How can one binder satisfy a surface where an exposed phenylalanine and a largely nonpolar pocket lie among acidic side chains and loops with free backbone groups? The oily parts invite burial, while polar groups that lose their water need new partners. A nanobody faced this problem on the protease domain of calpain-13 (UniProt Q6MZZ7).

Target sequence: TFKDETFPAADSSIGQKLLQEKRLSNVIWKRPQDLPGGPPHFILDDISRFDIQQGGAADCWFLAALGSLTQNPQYRQKILMVQSFSHQYAGIFRFRFWQCGQWVEVVIDDRLPVQGDKCLFVRPRHQNQEFWPCLLEKAYAKLLGSYSDLHYGFLEDALVDLTGGVITNIHLHSSPVDLVKAVKTATKAGSLITCATPSGPTDTAQAMENGLVSLHAYTVTGAEQIQYRRGWEEIISLWNPWGWGEAEWRGRWSDGSQEWEETCDPRKSQLHKKREDGEFWMSCQDFQQKFIAMFICSEI

Starting nanobody: QVQLVESGGGLVQPGGSLRLSCAASGFTSYSFHTYTLGWFRQAPGQGLEAVAAITHAGGRTYYADSVKGRFTISRDNSKNTLYLQMNSLRAEDTAVYYCAAHSGYGTTYTVMYDYWGQGTLVTVSS

Structure prediction before any mutation:
Amino acid sequence: TFKDETFPAADSSIGQKLLQEKRLSNVIWKRPQDLPGGPPHFILDDISRFDIQQGGAADCWFLAALGSLTQNPQYRQKILMVQSFSHQYAGIFRFRFWQCGQWVEVVIDDRLPVQGDKCLFVRPRHQNQEFWPCLLEKAYAKLLGSYSDLHYGFLEDALVDLTGGVITNIHLHSSPVDLVKAVKTATKAGSLITCATPSGPTDTAQAMENGLVSLHAYTVTGAEQIQYRRGWEEIISLWNPWGWGEAEWRGRWSDGSQEWEETCDPRKSQLHKKREDGEFWMSCQDFQQKFIAMFICSEI
Amino acid sequence: QVQLVESGGGLVQPGGSLRLSCAASGFTSYSFHTYTLGWFRQAPGQGLEAVAAITHAGGRTYYADSVKGRFTISRDNSKNTLYLQMNSLRAEDTAVYYCAAHSGYGTTYTVMYDYWGQGTLVTVSS
Repeated sequence: TFKDETFPAADSSIGQKLLQEKRLSNVIWKRPQDLPGGPPHFILDDISRFDIQQGGAADCWFLAALGSLTQNPQYRQKILMVQSFSHQYAGIFRFRFWQCGQWVEVVIDDRLPVQGDKCLFVRPRHQNQEFWPCLLEKAYAKLLGSYSDLHYGFLEDALVDLTGGVITNIHLHSSPVDLVKAVKTATKAGSLITCATPSGPTDTAQAMENGLVSLHAYTVTGAEQIQYRRGWEEIISLWNPWGWGEAEWRGRWSDGSQEWEETCDPRKSQLHKKREDGEFWMSCQDFQQKFIAMFICSEI
Repeated sequence: QVQLVESGGGLVQPGGSLRLSCAASGFTSYSFHTYTLGWFRQAPGQGLEAVAAITHAGGRTYYADSVKGRFTISRDNSKNTLYLQMNSLRAEDTAVYYCAAHSGYGTTYTVMYDYWGQGTLVTVSS
């Protein structure tokens, strides 16, 4: 099977910042078929953002962009290509990124850094079954230099690197914006949409009492006007790349909130899904107060 | 109240060097280290241009193509200070240089930066 000499299964590919911060030594690298959980798949079922679960690198800026990308078939096809652990398998995987005005192919081997039987970084869905997110993260780490180079990057970089598109940036505290219109227009056009919370008390992302995470990037997944009491409210849906079982918004329009019980909007069962998958709704008013930046990445 | 004060500007010959400093104050305790910081410049008759940026805790840097290899951004969180080492200066580098801070994740877009210094003039001339 293939062994990549330019991004080897060694500490140099992880990088010193993460090795020191996580106090790692003698990190083990394994191919997916050597992990417990049964036969590995590149893509097990349809591609979705819910296949992504952030691990030890603070790369939500990349994973949030990737979450949005999963809803655009043309970008998905360009980035992921058709690959498998069975047909013509040689331990080689390929991905494309936009670099300096052109699409560049990044080739990796499938050895992933692990601790025990678990991936150190992005984790495969359902106990080591689905690996496209792990392998794509490794490819992006190779492109940037190491896994340490994923640690707290620039919000716009991932959006451009995945699409070659043009960024519209919105400062949520100082820019007038019709959020529902902007999000609906961008979604209809196939644009990627991400957002970020401001700084918190430390230099790392931390869950706050309200369920949001400080210094963190989210995928914007939708926006609606919804019937509420004697009028309408504007709500926005977000996805946290920390993934399943992680902290979610606890305020207005959160899962289980009174707002969902009280609304008579006929779409409420379509909009309010009973999953702890990192996706949640909040009012646009709360969104503008609690978040600082939103980025829309569109085709030229 | 967050305040940013630039220093180190002046007149320098082409090929020379300058080091700009940006002293930050008004943060509560450790909040400086949670901010993304940047250097921006404005030449006469031009808009603001991002020169360099550095994420919170110094993890990643950005450089404009026009300054790559010549300029180095760095931060010292213990001194609440941002630096820009400028080497091999050219006439095109003449501008007012601004230090700026953004509360949150890294970005190079000027609209995202809420706190700005008053600027320091750099003139590169023979």

All structures and binding effects here were computed, and none was tested at the bench. Residues are numbered sequentially along each chain, without an antibody scheme. Each step was made on the parent sequence, meaning the best design up to that point.

The first step, S31N, replaced a CDR1 serine that had no consistent contact with the target. The binder with S31N was predicted to roughly match the parent sequence, which was retained. Asparagine found no lasting partner either, suggesting that either small polar residue suited the loop.

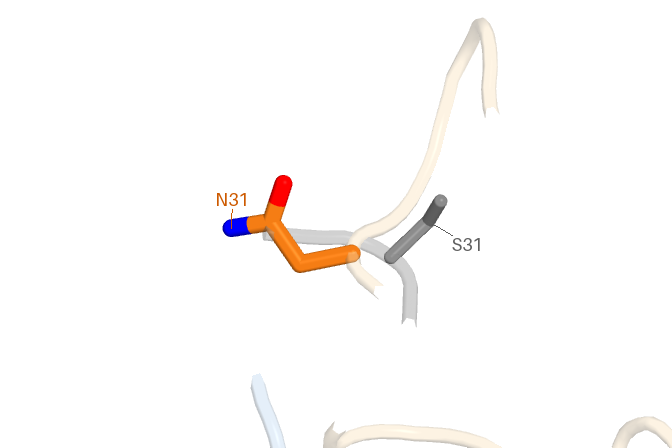
S31N is shown with the old side chain gray and the new one orange; target residues, blue in close-ups, are too distant to appear. Dashes in these pictures mark polar contacts in a single prediction; the text follows the consensus of the predictions, so the two can differ.

In CDR2, T55N replaced a threonine that rested against target F154. The T55N variant was expected to bind far less strongly and was dropped. It could not be placed reliably on the target. Threonine's methyl group may have suited the aromatic ring better than a polar amide did.

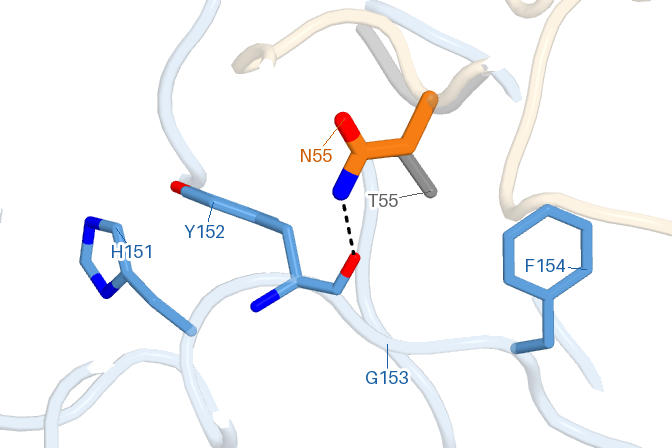
T55N is shown with target H151, Y152, G153 and F154.

G104S added a side chain to a CDR3 glycine whose backbone hydrogen-bonded to target S199. Following G104S, predicted binding was much worse, so glycine stayed. No dependable complex emerged, but the loop plausibly needed glycine's small size or unusual backbone freedom.

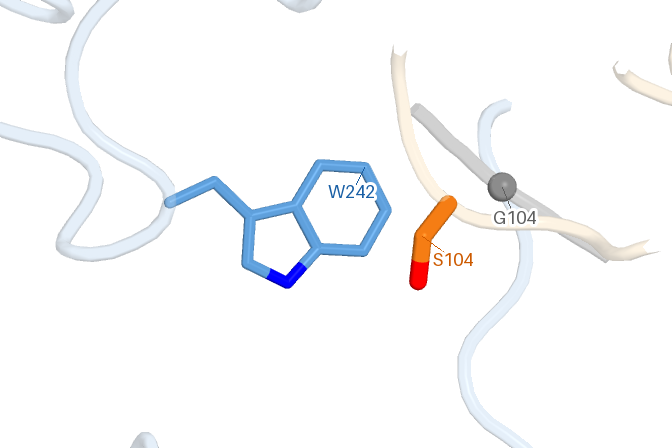
G104S is shown near target W242, with the parent superimposed.

S31I put a branched, nonpolar side chain in place of the unengaged CDR1 serine. The modelled consequence was a large loss of binding, and the replacement was discarded. The binder's position became uncertain, leaving no contacts to explain the loss. Since asparagine was tolerated, isoleucine may have disturbed the loop's shape.

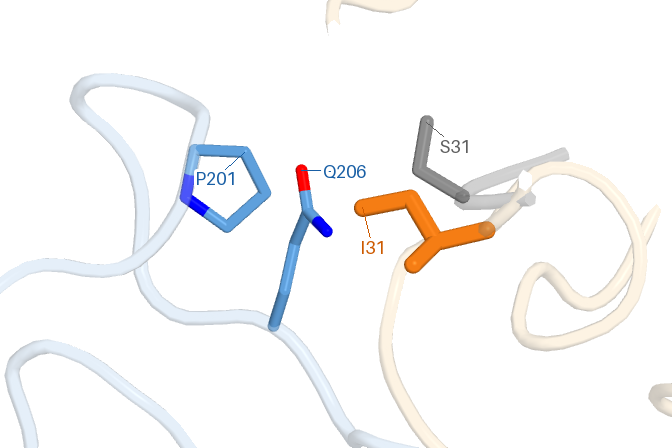
S31I is shown near target P201 and Q206, with the parent superimposed.

Y62D exchanged a CDR2 tyrosine lying against target F154 for aspartate. This binder was predicted to fall far short of the parent sequence and was set aside. Its binding mode was unresolved. The replacement probably sacrificed aromatic packing while bringing negative charge toward an already acidic surface.

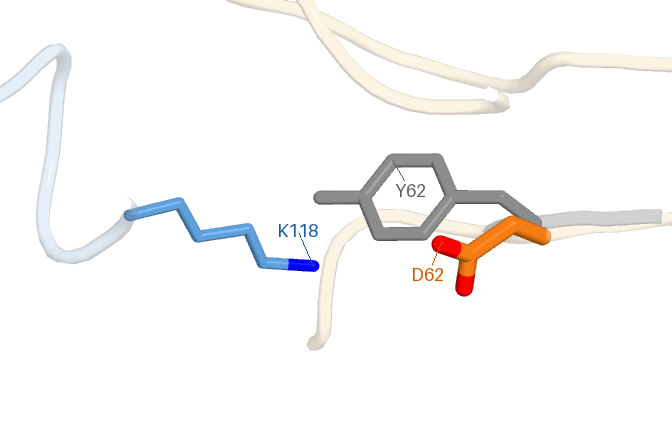
Y62D is shown near target K118, with the parent superimposed.

S31P returned to the CDR1 serine that lacked a steady partner. The S31P variant was expected to bind more strongly and became the parent sequence. Proline only grazed target P201, and binder R60 lost its packing against target D149, so loop stiffening seemed the likelier benefit. Serine, asparagine and proline all suit turns better than isoleucine does, which would fit the results at this position.

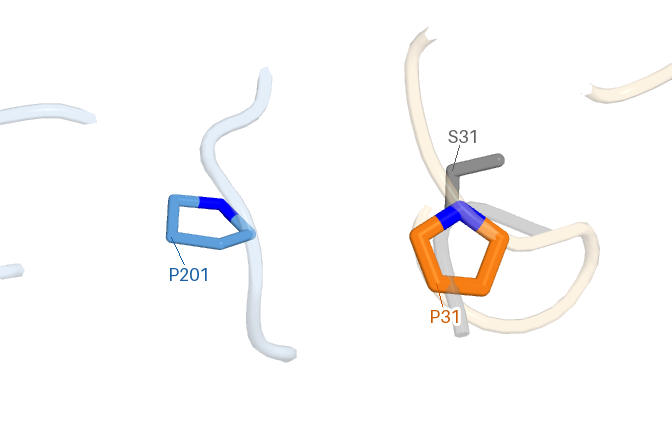
S31P is shown beside target P201.

T108W enlarged a CDR3 threonine that hydrogen-bonded to target E156 through both backbone and side chain. After this replacement, the target was predicted to be bound far more weakly, and threonine was kept. No trustworthy arrangement was found. Tryptophan lacks the hydroxyl and may also have been too bulky.

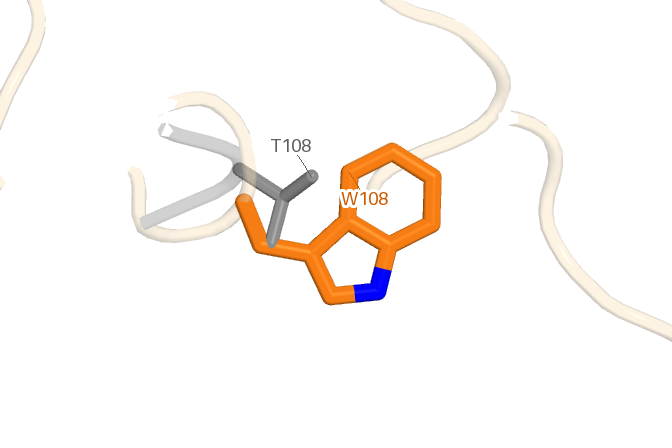
T108W is shown with the parent superimposed and no target residue close enough to draw.

Y105H changed the CDR3 tyrosine nestled among target C60, W61, Y152, L155, L215 and H216. Its computed effect was a steep decline in binding, so the parent sequence stood. The complex was poorly defined, perhaps because a smaller, more polar ring could not fill that pocket.

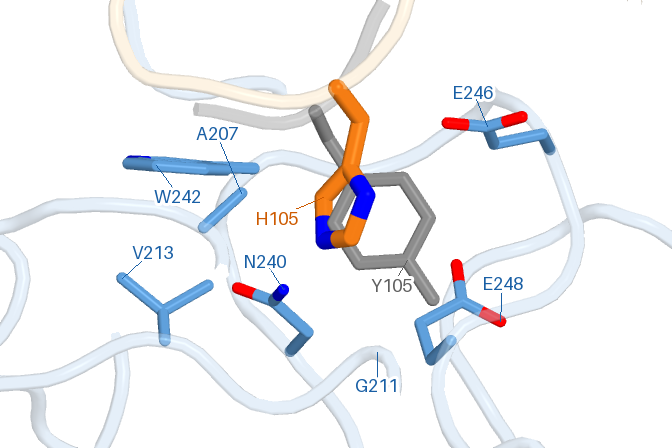
Y105H is shown near target V213, N240, W242 and E246, with the parent superimposed.

T108S kept the hydroxyl that bonded to target E156 and removed only a methyl group. The binder with T108S greatly underperformed the parent sequence in the predictions and was dropped. It too lacked a reliable placement. Together with T108W, this suggested that threonine's shape mattered, possibly because its branch oriented the hydroxyl.

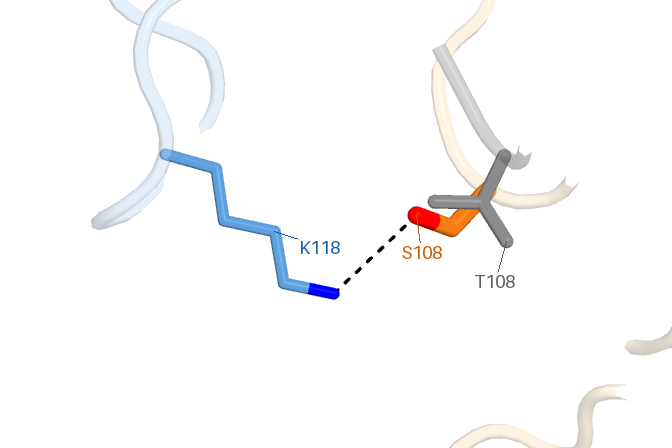
T108S is shown near target K118, with the parent superimposed.

V111N replaced a CDR3 valine that only brushed target N169 and H171. The V111N variant was predicted to bind more strongly and was carried forward, retaining S31P. The new amide hydrogen-bonded to target N169, and binder S103 gained a backbone-to-backbone bond with target S199. Asparagine apparently made use of a polar neighbour that valine could not satisfy.

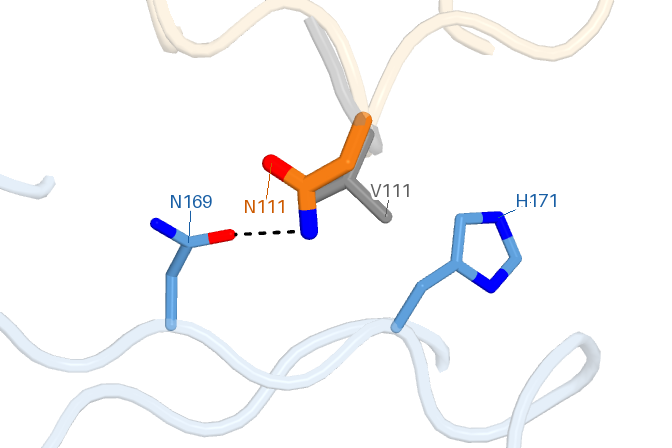
V111N is shown with target N169 and H171.

The next step combined Y30S in CDR1 with A57N in CDR2. The tyrosine had lain against target S199 and G200, and the alanine against target D203. Following both replacements, modelled binding was slightly better, and both entered the parent sequence. S30 hydrogen-bonded to the backbone of target G200, while N57 leaned on target Y152. Other contacts shifted: binder Y105 reached target G153, for example, but binder T55 lost a bond to the backbone of target Y152. Such trades may explain the small gain, which could not be assigned to either replacement alone.

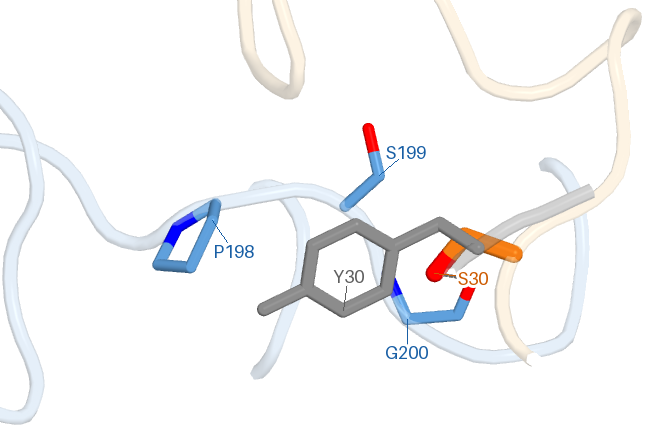
Y30S is shown with target P198, S199 and G200.

G59D replaced a CDR2 glycine whose backbone hydrogen-bonded to target K17. The predicted consequence was much weaker binding, so glycine remained. Although aspartate might in principle pair with lysine, no convincing complex formed. The turn may have required backbone angles that favour glycine.

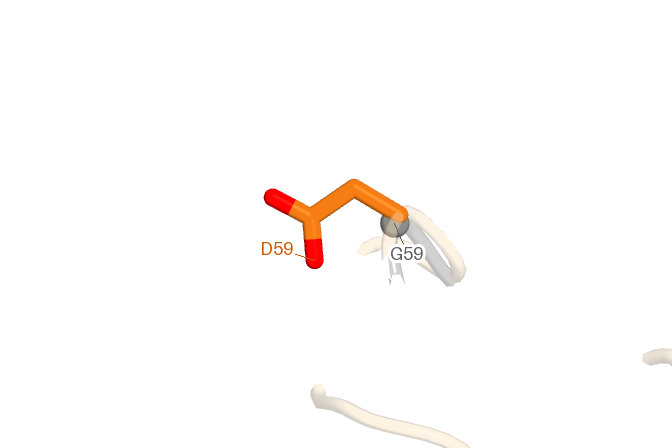
G59D is shown with the parent superimposed and no target residue close enough to draw.

Y105Q revisited the pocket tyrosine, which in this parent also hydrogen-bonded to the backbone of target A58. The binder with Y105Q was computed to bind far worse and was discarded. Glutamine still touched target Y152, L155 and L215 and bonded to the L215 backbone, but lost target A58, C60, W61 and G153. Some CDR1 and CDR2 contacts also disappeared. As with histidine, polar groups apparently could not substitute for a large aromatic ring.

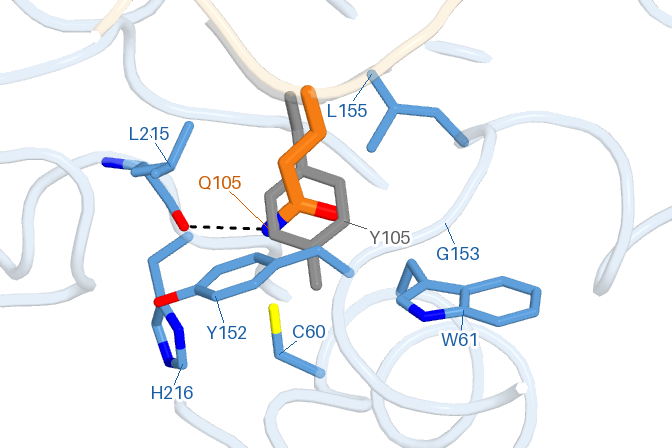
Y105Q is shown among target C60, W61, Y152, L155, L215 and H216.

S30Q and H102I were made together. The CDR1 serine had bonded to the backbone of target G200, and the CDR3 histidine had rested on target I292. This variant was expected to bind about as strongly as the parent sequence, which was kept. Glutamine bonded to the backbone of target S199 instead, and isoleucine still met target I292, although binder N57 and D114 lost some packing. Each newcomer seemed to do much the same job as its predecessor, though opposing effects could have cancelled.

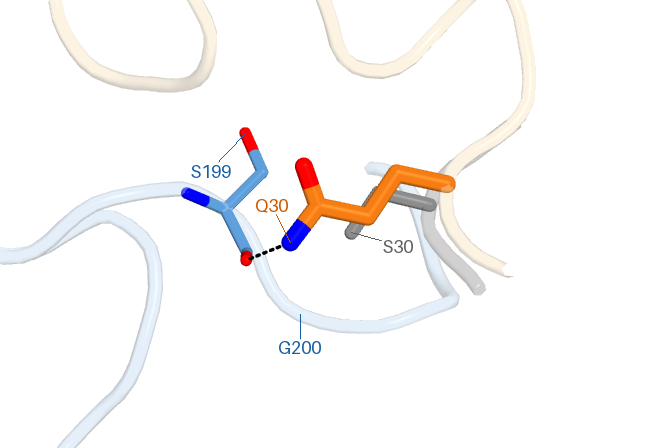
S30Q is shown with target S199 and G200.

The best design overall carried Y30S, S31P, A57N and V111N. Its interface was modelled with confidence, and its predicted binding was far better than that of the start.

Final nanobody: QVQLVESGGGLVQPGGSLRLSCAASGFTSSPFHTYTLGWFRQAPGQGLEAVAAITHNGGRTYYADSVKGRFTISRDNSKNTLYLQMNSLRAEDTAVYYCAAHSGYGTTYTNMYDYWGQGTLVTVSS

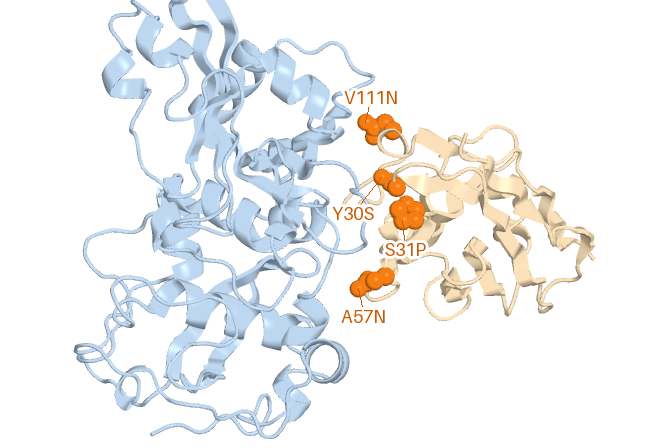
The whole final complex is shown with the target pale blue, the binder pale orange and the side chains that differ from the start as orange spheres.

For this target, the predictions favoured a binder that filled the pocket with Y105, met target E156 with T108, and surrounded target F154 with the nonpolar surfaces of T55 and Y62. Binder R60 paired with target D157, and binder Y109 and M112 covered the strands around target F295, though these positions were never varied. At the edges, the predictions favoured proline at binder position 31, a hydrogen-bonding asparagine at 111 and, slightly, S30 together with N57. They argued against adding side chains at G59 or G104, placing isoleucine at 31, resizing T108, or trading the packing at 55, 62 and 105 for more polar or charged groups.